# A minibinder for a Cutibacterium L,D-transpeptidase

The starting design is an 86-residue minibinder that rests its first and third helices against an L,D-transpeptidase from Cutibacterium, possibly a single domain of the enzyme. Everything said here about structure and binding comes from computational prediction, not from measurement.

Target sequence: MTGTVICASKNQRKLWMVQNGRILITLDARYGRPSMPTQEGVNTIYWKDKNHFSTSYGSPMPYSMFFYKGQAIHYSSGFARDGWNGSSHGCINIRNMSGLKWLWDHTPTGRKIIVFK

Starting design: QSDEPGPNTLNDTQFRALMDRLIAAMMLVDENPNGARRRLEALKAEFLGKLTASKQRQFAGPEKALRKLIAEQRAENARTGKPVGQ

Here is the predicted structure of the unmutated complex.
Amino acid sequence: MTGTVICASKNQRKLWMVQNGRILITLDARYGRPSMPTQEGVNTIYWKDKNHFSTSYGSPMPYSMFFYKGQAIHYSSGFARDGWNGSSHGCINIRNMSGLKWLWDHTPTGRKIIVFK
Amino acid sequence: QSDEPGPNTLNDTQFRALMDRLIAAMMLVDENPNGARRRLEALKAEFLGKLTASKQRQFAGPEKALRKLIAEQRAENARTGKPVGQ
């Protein structure tokens, strides 16, 4: 499964898992505001914590998949409630819980992620 | 060979605090990759022997991520002439 990657587009407001050029899942994604941007470039998922709680922001981060310093892909009830009328502090917010659970189950640590505009 | 927590091992709360400190070291890498490395080694010296086998396995990924960040920053600094820190 070396041809599998997570792709994340700030401009398209989407995140995908792509395997051998085929899209396996598409999720709505909300990114960091300009003052606290989601890191662009190539990284790897280095840690997964299903029931993570951010002490820095005082909020739950269910199904966290960390990829760059303290930034993670995670479920956000704020995104589910407010849509794109808000932003993150740099994390990639997902509002589709069942899609995120699927992604979590199919994302081992070491999985490549590419974030771009 | 027990995987159970004991009086000499970190509980879940202490382990999450350790992980927060590791992430904080990742944030230092851009300015001071050698300092980030020193912080990693200090965390390991103080705590690694206090982790259950399960928590040691969870620590491995974040440690690898930090070492990769450090190596990449040192390589970039060598190309640009930027100091790597003391």

On helix 1, Met19 lies against the target's Trp47, and Ile23 against Trp47 and Phe66. Met26 touches the target's Tyr46 and Lys69, and Met27 also leans on that lysine. Salt bridges flank this nonpolar stretch, from binder Arg16 to target Asp49 and from binder Asp30 to target Lys69. On helix 3, Pro62 meets the target's Tyr46 and Trp47, while Ala65 sits against Tyr46.

Every swap is in the binder, and each variant is built on and compared with the incumbent, the best design so far.

## A65S

Binder Ala65 rests on the target's Tyr46. With serine there, predicted binding is essentially unchanged. Serine keeps the same contact, and its hydroxyl seems to add nothing. The starting design remains the incumbent.

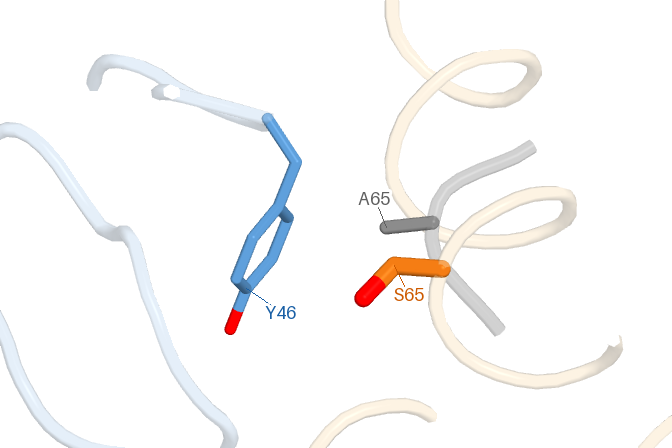
The A65S swap beside target Tyr46, with the old side chain in gray, the new one in orange and target residues in blue. In every panel, a dashed line is a polar contact in that particular model; the discussion ignores those that don't recur across predictions.

## D20E+I23L+M26F

On helix 1, Asp20 grazes the target's Thr55, Ile23 covers Trp47 and Phe66, and Met26 lies against Tyr46 and Lys69. The variant ranks lower and is dropped. It has no reliable pose from which to read contacts. Altered branching at 23 or a rigid ring at 26 might spoil the fit, but the three swaps cannot be separated.

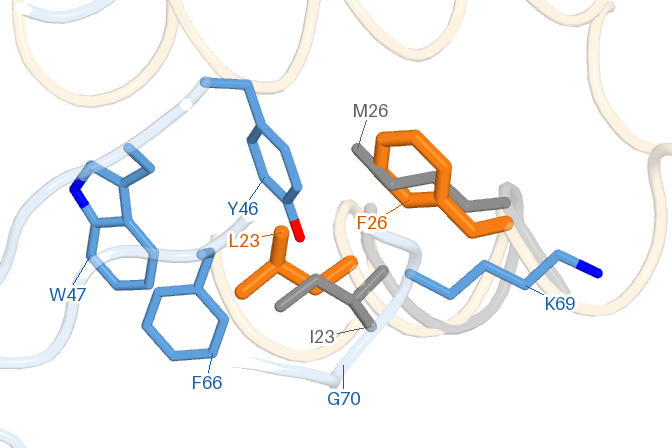
I23L and M26F overlaid on the earlier design's pose, with target Tyr46, Trp47, Phe66, Lys69 and Gly70.

## G61P

Binder Gly61, in helix 3, only brushes the target's Tyr46. Proline is predicted to destabilize the complex, so glycine stays. The variant cannot be placed with confidence. A second proline directly before Pro62 may distort the backbone where it meets the target.

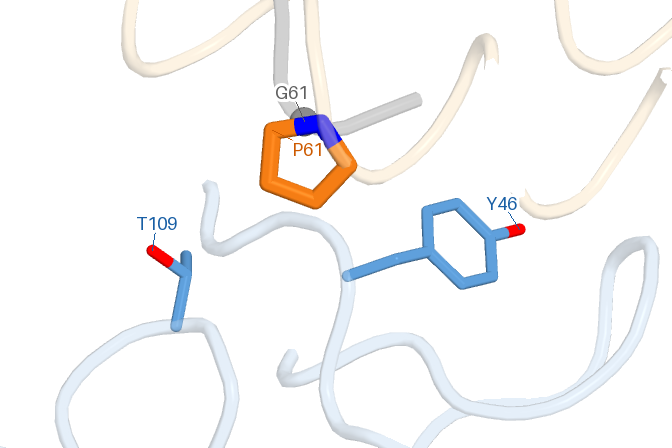
G61P near target Tyr46 and Thr109.

## P62Y

The binder's Pro62 nestles against the target's Tyr46 and Trp47. With tyrosine in its place, computed binding goes down, and the swap is discarded. No dependable pose emerges, perhaps because a large ring finds too little room beside the target's own rings.

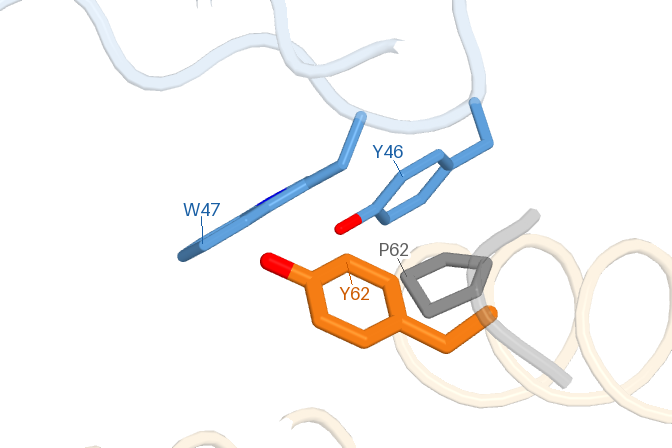
P62Y superimposed on the earlier design's pose, with target Tyr46 and Trp47.

## M27W

Met27, on helix 1, leans on the target's Lys69. Tryptophan improves predicted binding, and this variant becomes the incumbent. The partner is still Lys69. Lysine has a long hydrocarbon stem beneath its charge, which a broad, flat ring may cover better than methionine does.

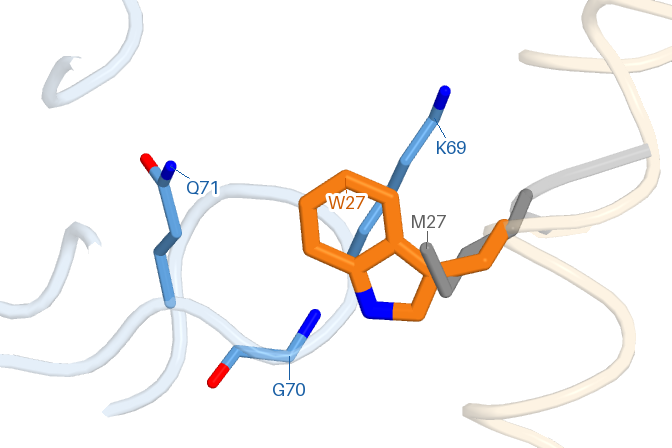
M27W with target Lys69, Gly70 and Gln71.

## W27Q

The binder's newly placed Trp27 lies against target Lys69. On changing it to glutamine, the modelled interaction gets weaker, so tryptophan is retained. Glutamine still touches the lysine and adds a hydrogen bond to its backbone. That bond apparently does not make up for the loss of the ring.

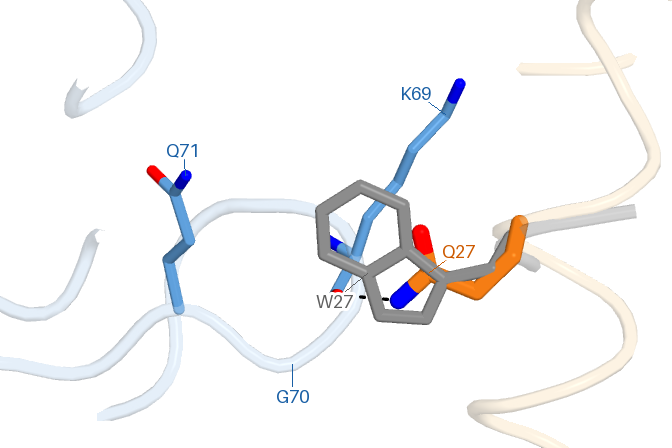
W27Q with target Lys69, Gly70 and Gln71.

## D30R

Binder Asp30 forms a salt bridge with the target's Lys69. Predicted binding is sharply reduced with arginine, and the swap is rejected. The prediction settles on no trustworthy pose. The likely cause is that an attractive pair gives way to two positive charges close together.

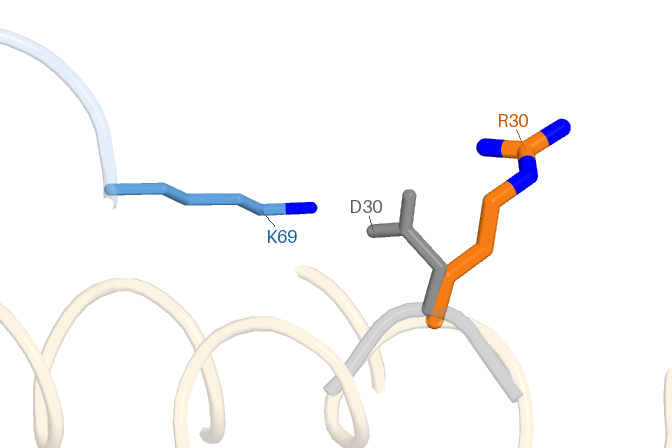
D30R laid over the earlier design's pose, with target Lys69.

## R74E

Arg74, on helix 3, makes no lasting contact with the target. The glutamate variant ranks higher and takes over as the incumbent, carrying M27W+R74E. Glu74 has no lasting contact either, so the interface does not explain the gain. An effect on overall charge or on the binder's own fold is possible.

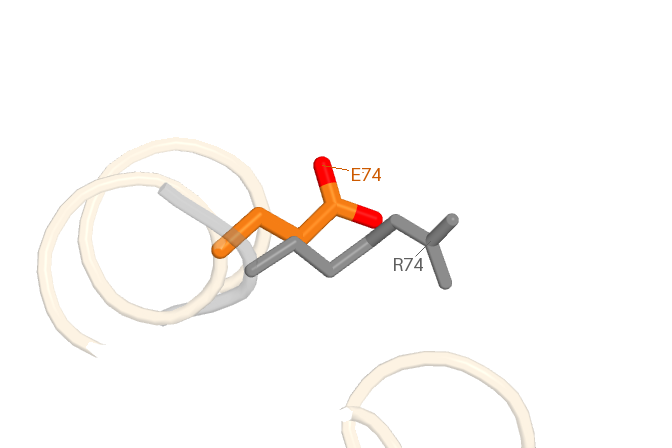
R74E, with no target residue near enough to be drawn.

## W27Q with Glu74 present

Binder Trp27, still resting on target Lys69, is again exchanged for glutamine. Computed binding goes down, and the incumbent stands. Glutamine touches the lysine, this time without the backbone hydrogen bond. In both backgrounds, the ring seems to suit this spot better than the amide.

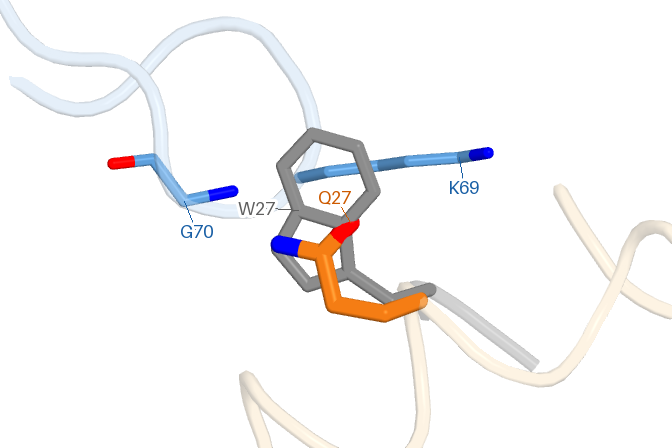
W27Q with target Lys69 and Gly70.

## A65S with Trp27 and Glu74 present

Binder Ala65 still sits on the target's Tyr46. Serine leaves predicted binding about the same and is not adopted. It keeps the tyrosine contact, and elsewhere binder Arg16 gains a hydrogen bond to the backbone of target Asn51, with no evident benefit. These two small side chains appear interchangeable here.

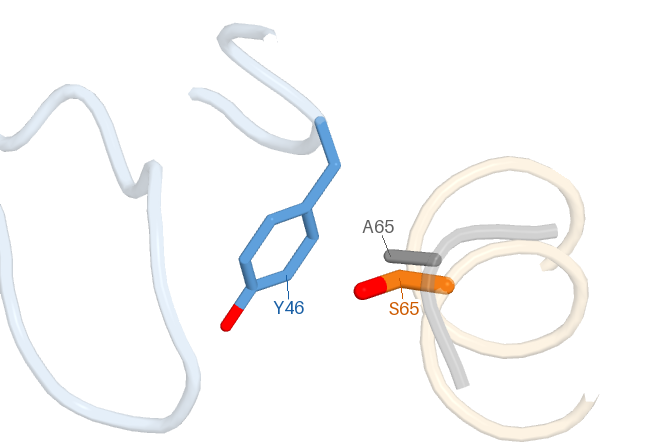
A65S beside target Tyr46.

## W27M

This swap replaces binder Trp27, which covers target Lys69, with the original methionine. The modelled interaction gets much weaker, and tryptophan stays. Methionine reaches the same lysine, so the difference may lie in how well it is covered. Glu74 evidently does not compensate for removing the ring.

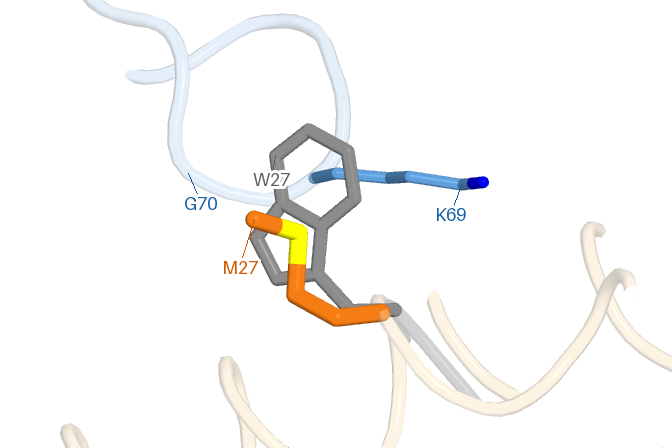
W27M with target Lys69 and Gly70.

## L69M

The binder's Leu69, on helix 3, presses against the target's Lys69, which happens to share its number. Methionine is predicted to destabilize the complex substantially and is not kept. It touches the target's Tyr68 as well as the lysine, so the contacts do not account for the drop. Branched leucine may hold the local packing more firmly than a flexible chain.

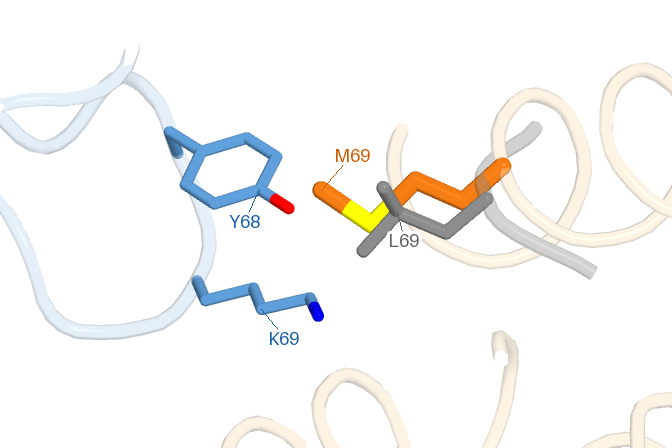
Binder swap L69M with target Tyr68 and Lys69.

## M19S+D20S+Q58R

In the incumbent, Met19 lies on the target's Trp47, Asp20 skims His52 and Thr55, and Gln58 hydrogen-bonds to Trp47. The variant ranks far lower and is set aside. It yields no reliable pose. Disturbing both a nonpolar and a polar partner of Trp47 is a plausible cause, though no single swap can be blamed.

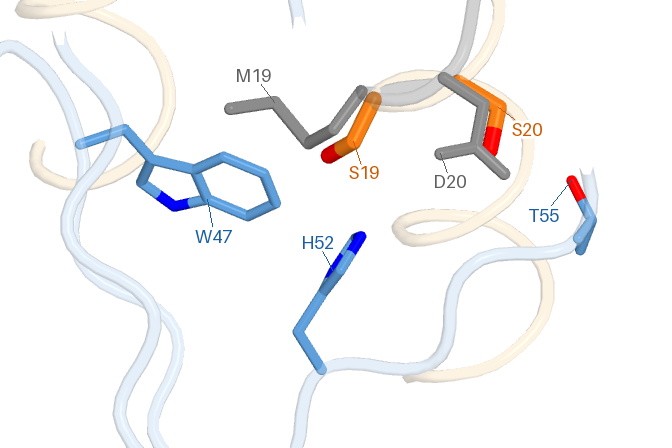
M19S and D20S overlaid on the earlier design's pose, with target Trp47, His52 and Thr55.

## D20V+M26S+P62N

Binder Asp20 lightly touches the target's His52 and Thr55, Met26 meets Tyr46 and Lys69, and Pro62 meets Tyr46 and Trp47. Computed binding goes down steeply, leaving the incumbent in place. The variant's position on the target is uncertain. Polar side chains at 26 and 62 may strip nonpolar cover from Tyr46, but valine at 20 could also contribute.

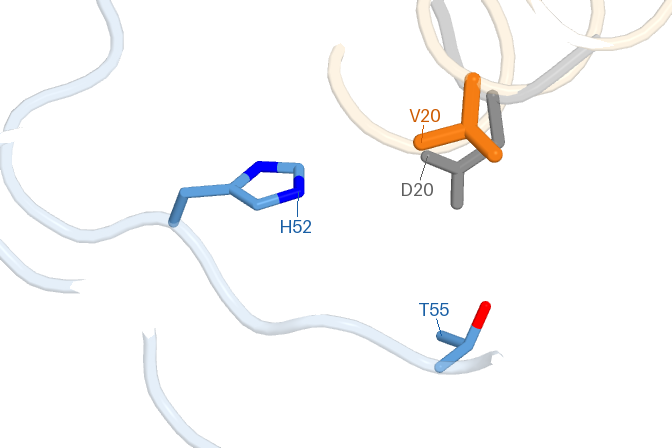
D20V superimposed on the earlier design's pose, with target His52 and Thr55.

## W27D+P62A+A65M

Binder Trp27 rests on the target's Lys69, Pro62 on Tyr46 and Trp47, and Ala65 on Tyr46. Predicted binding is greatly improved, and the variant becomes the incumbent.

Met65 now spans the target's Tyr46 and Tyr68, while Ala62 keeps only Tyr46 and Asp27 hardly reaches Lys69. Elsewhere, binder Arg16 settles against the target's Trp47, Asp49 and His52, and binder Asp30 loses its salt bridge to Lys69. A small residue at 62 and a longer nonpolar one at 65 may let the helices seat differently, making the ring at 27 dispensable. None of the three swaps is tested alone, so the credit belongs to the set.

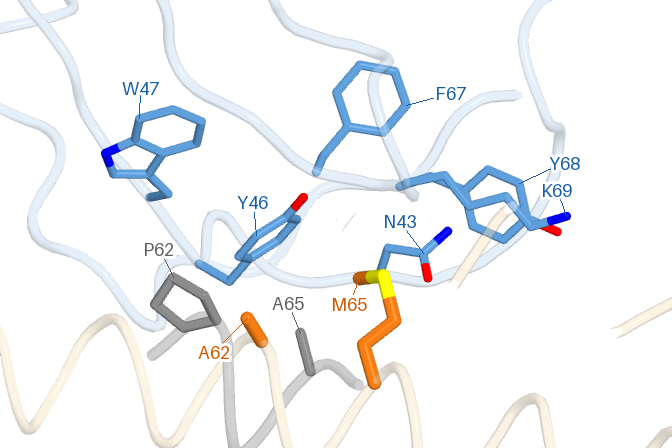
P62A and A65M with target Asn43, Tyr46, Trp47, Phe67, Tyr68 and Lys69.

## F15I

Phe15, on helix 1, makes only glancing contact with the target's Trp47. Isoleucine reduces predicted binding, so phenylalanine is kept. Ile15 is just as peripheral, but its neighbors change: binder Met19 gains contact with target Phe66, Arg16 stops packing against Trp47 and Asp49, and Ile23 leaves Trp47. The phenyl ring may help position the side chains that do face the target.

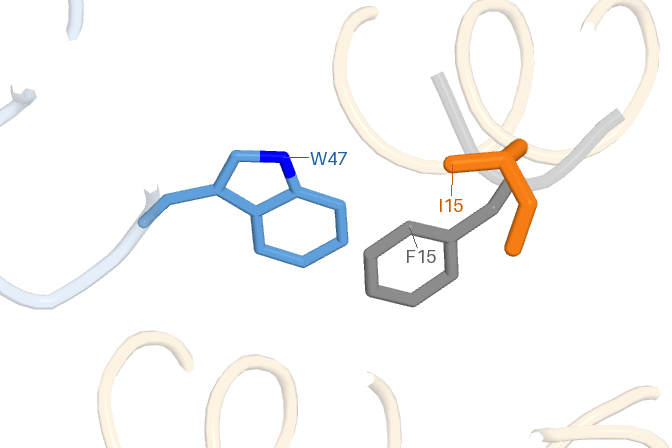
F15I near target Trp47.

## The final design

The best design overall is the W27D+P62A+A65M variant, which also carries R74E. It ranks far higher than the starting design, and its interface is predicted with confidence.

Final sequence: QSDEPGPNTLNDTQFRALMDRLIAAMDLVDENPNGARRRLEALKAEFLGKLTASKQRQFAGAEKMLRKLIAEQEAENARTGKPVGQ

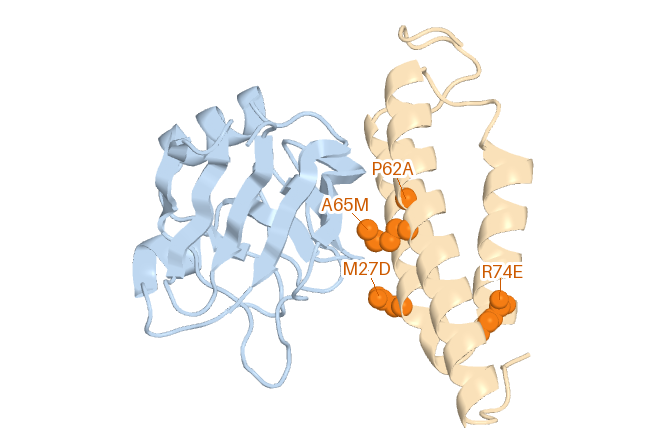
The whole final complex, with the target in pale blue, the binder in pale orange and side chains that differ from the start as orange spheres.

## What this target wants from a binder

The predictions favor nonpolar cover over the target's Tyr46, Trp47, Phe66 and Tyr68 and along Lys69. Binder Met19, Ile23 and Met26 supply it from helix 1, and Ala62, Met65 and Leu69 from helix 3. The best combination pairs a small side chain at 62 with a longer hydrophobic one at 65.

Polar residues complete the modelled interface. Binder Arg16 forms a salt bridge with target Asp49 and lies against Trp47 and His52. Binder Gln58 touches the target's Trp47 and Thr109 and hydrogen-bonds to the backbone of Lys48. Phe15 and Glu74 are also favored, despite little or no direct contact.

The preference at binder position 27 appears to depend on context. Tryptophan outranks methionine and glutamine while Pro62 and Ala65 are present, yet the best design has aspartate alongside Ala62 and Met65.

The predictions argue against arginine at binder position 30, near the target's Lys69, even though the salt bridge there proves dispensable. They also disfavor proline at 61, tyrosine at 62, methionine at 69 and isoleucine at 15. Serine at 19 or 26 looks risky too, although that evidence comes only from combined swaps.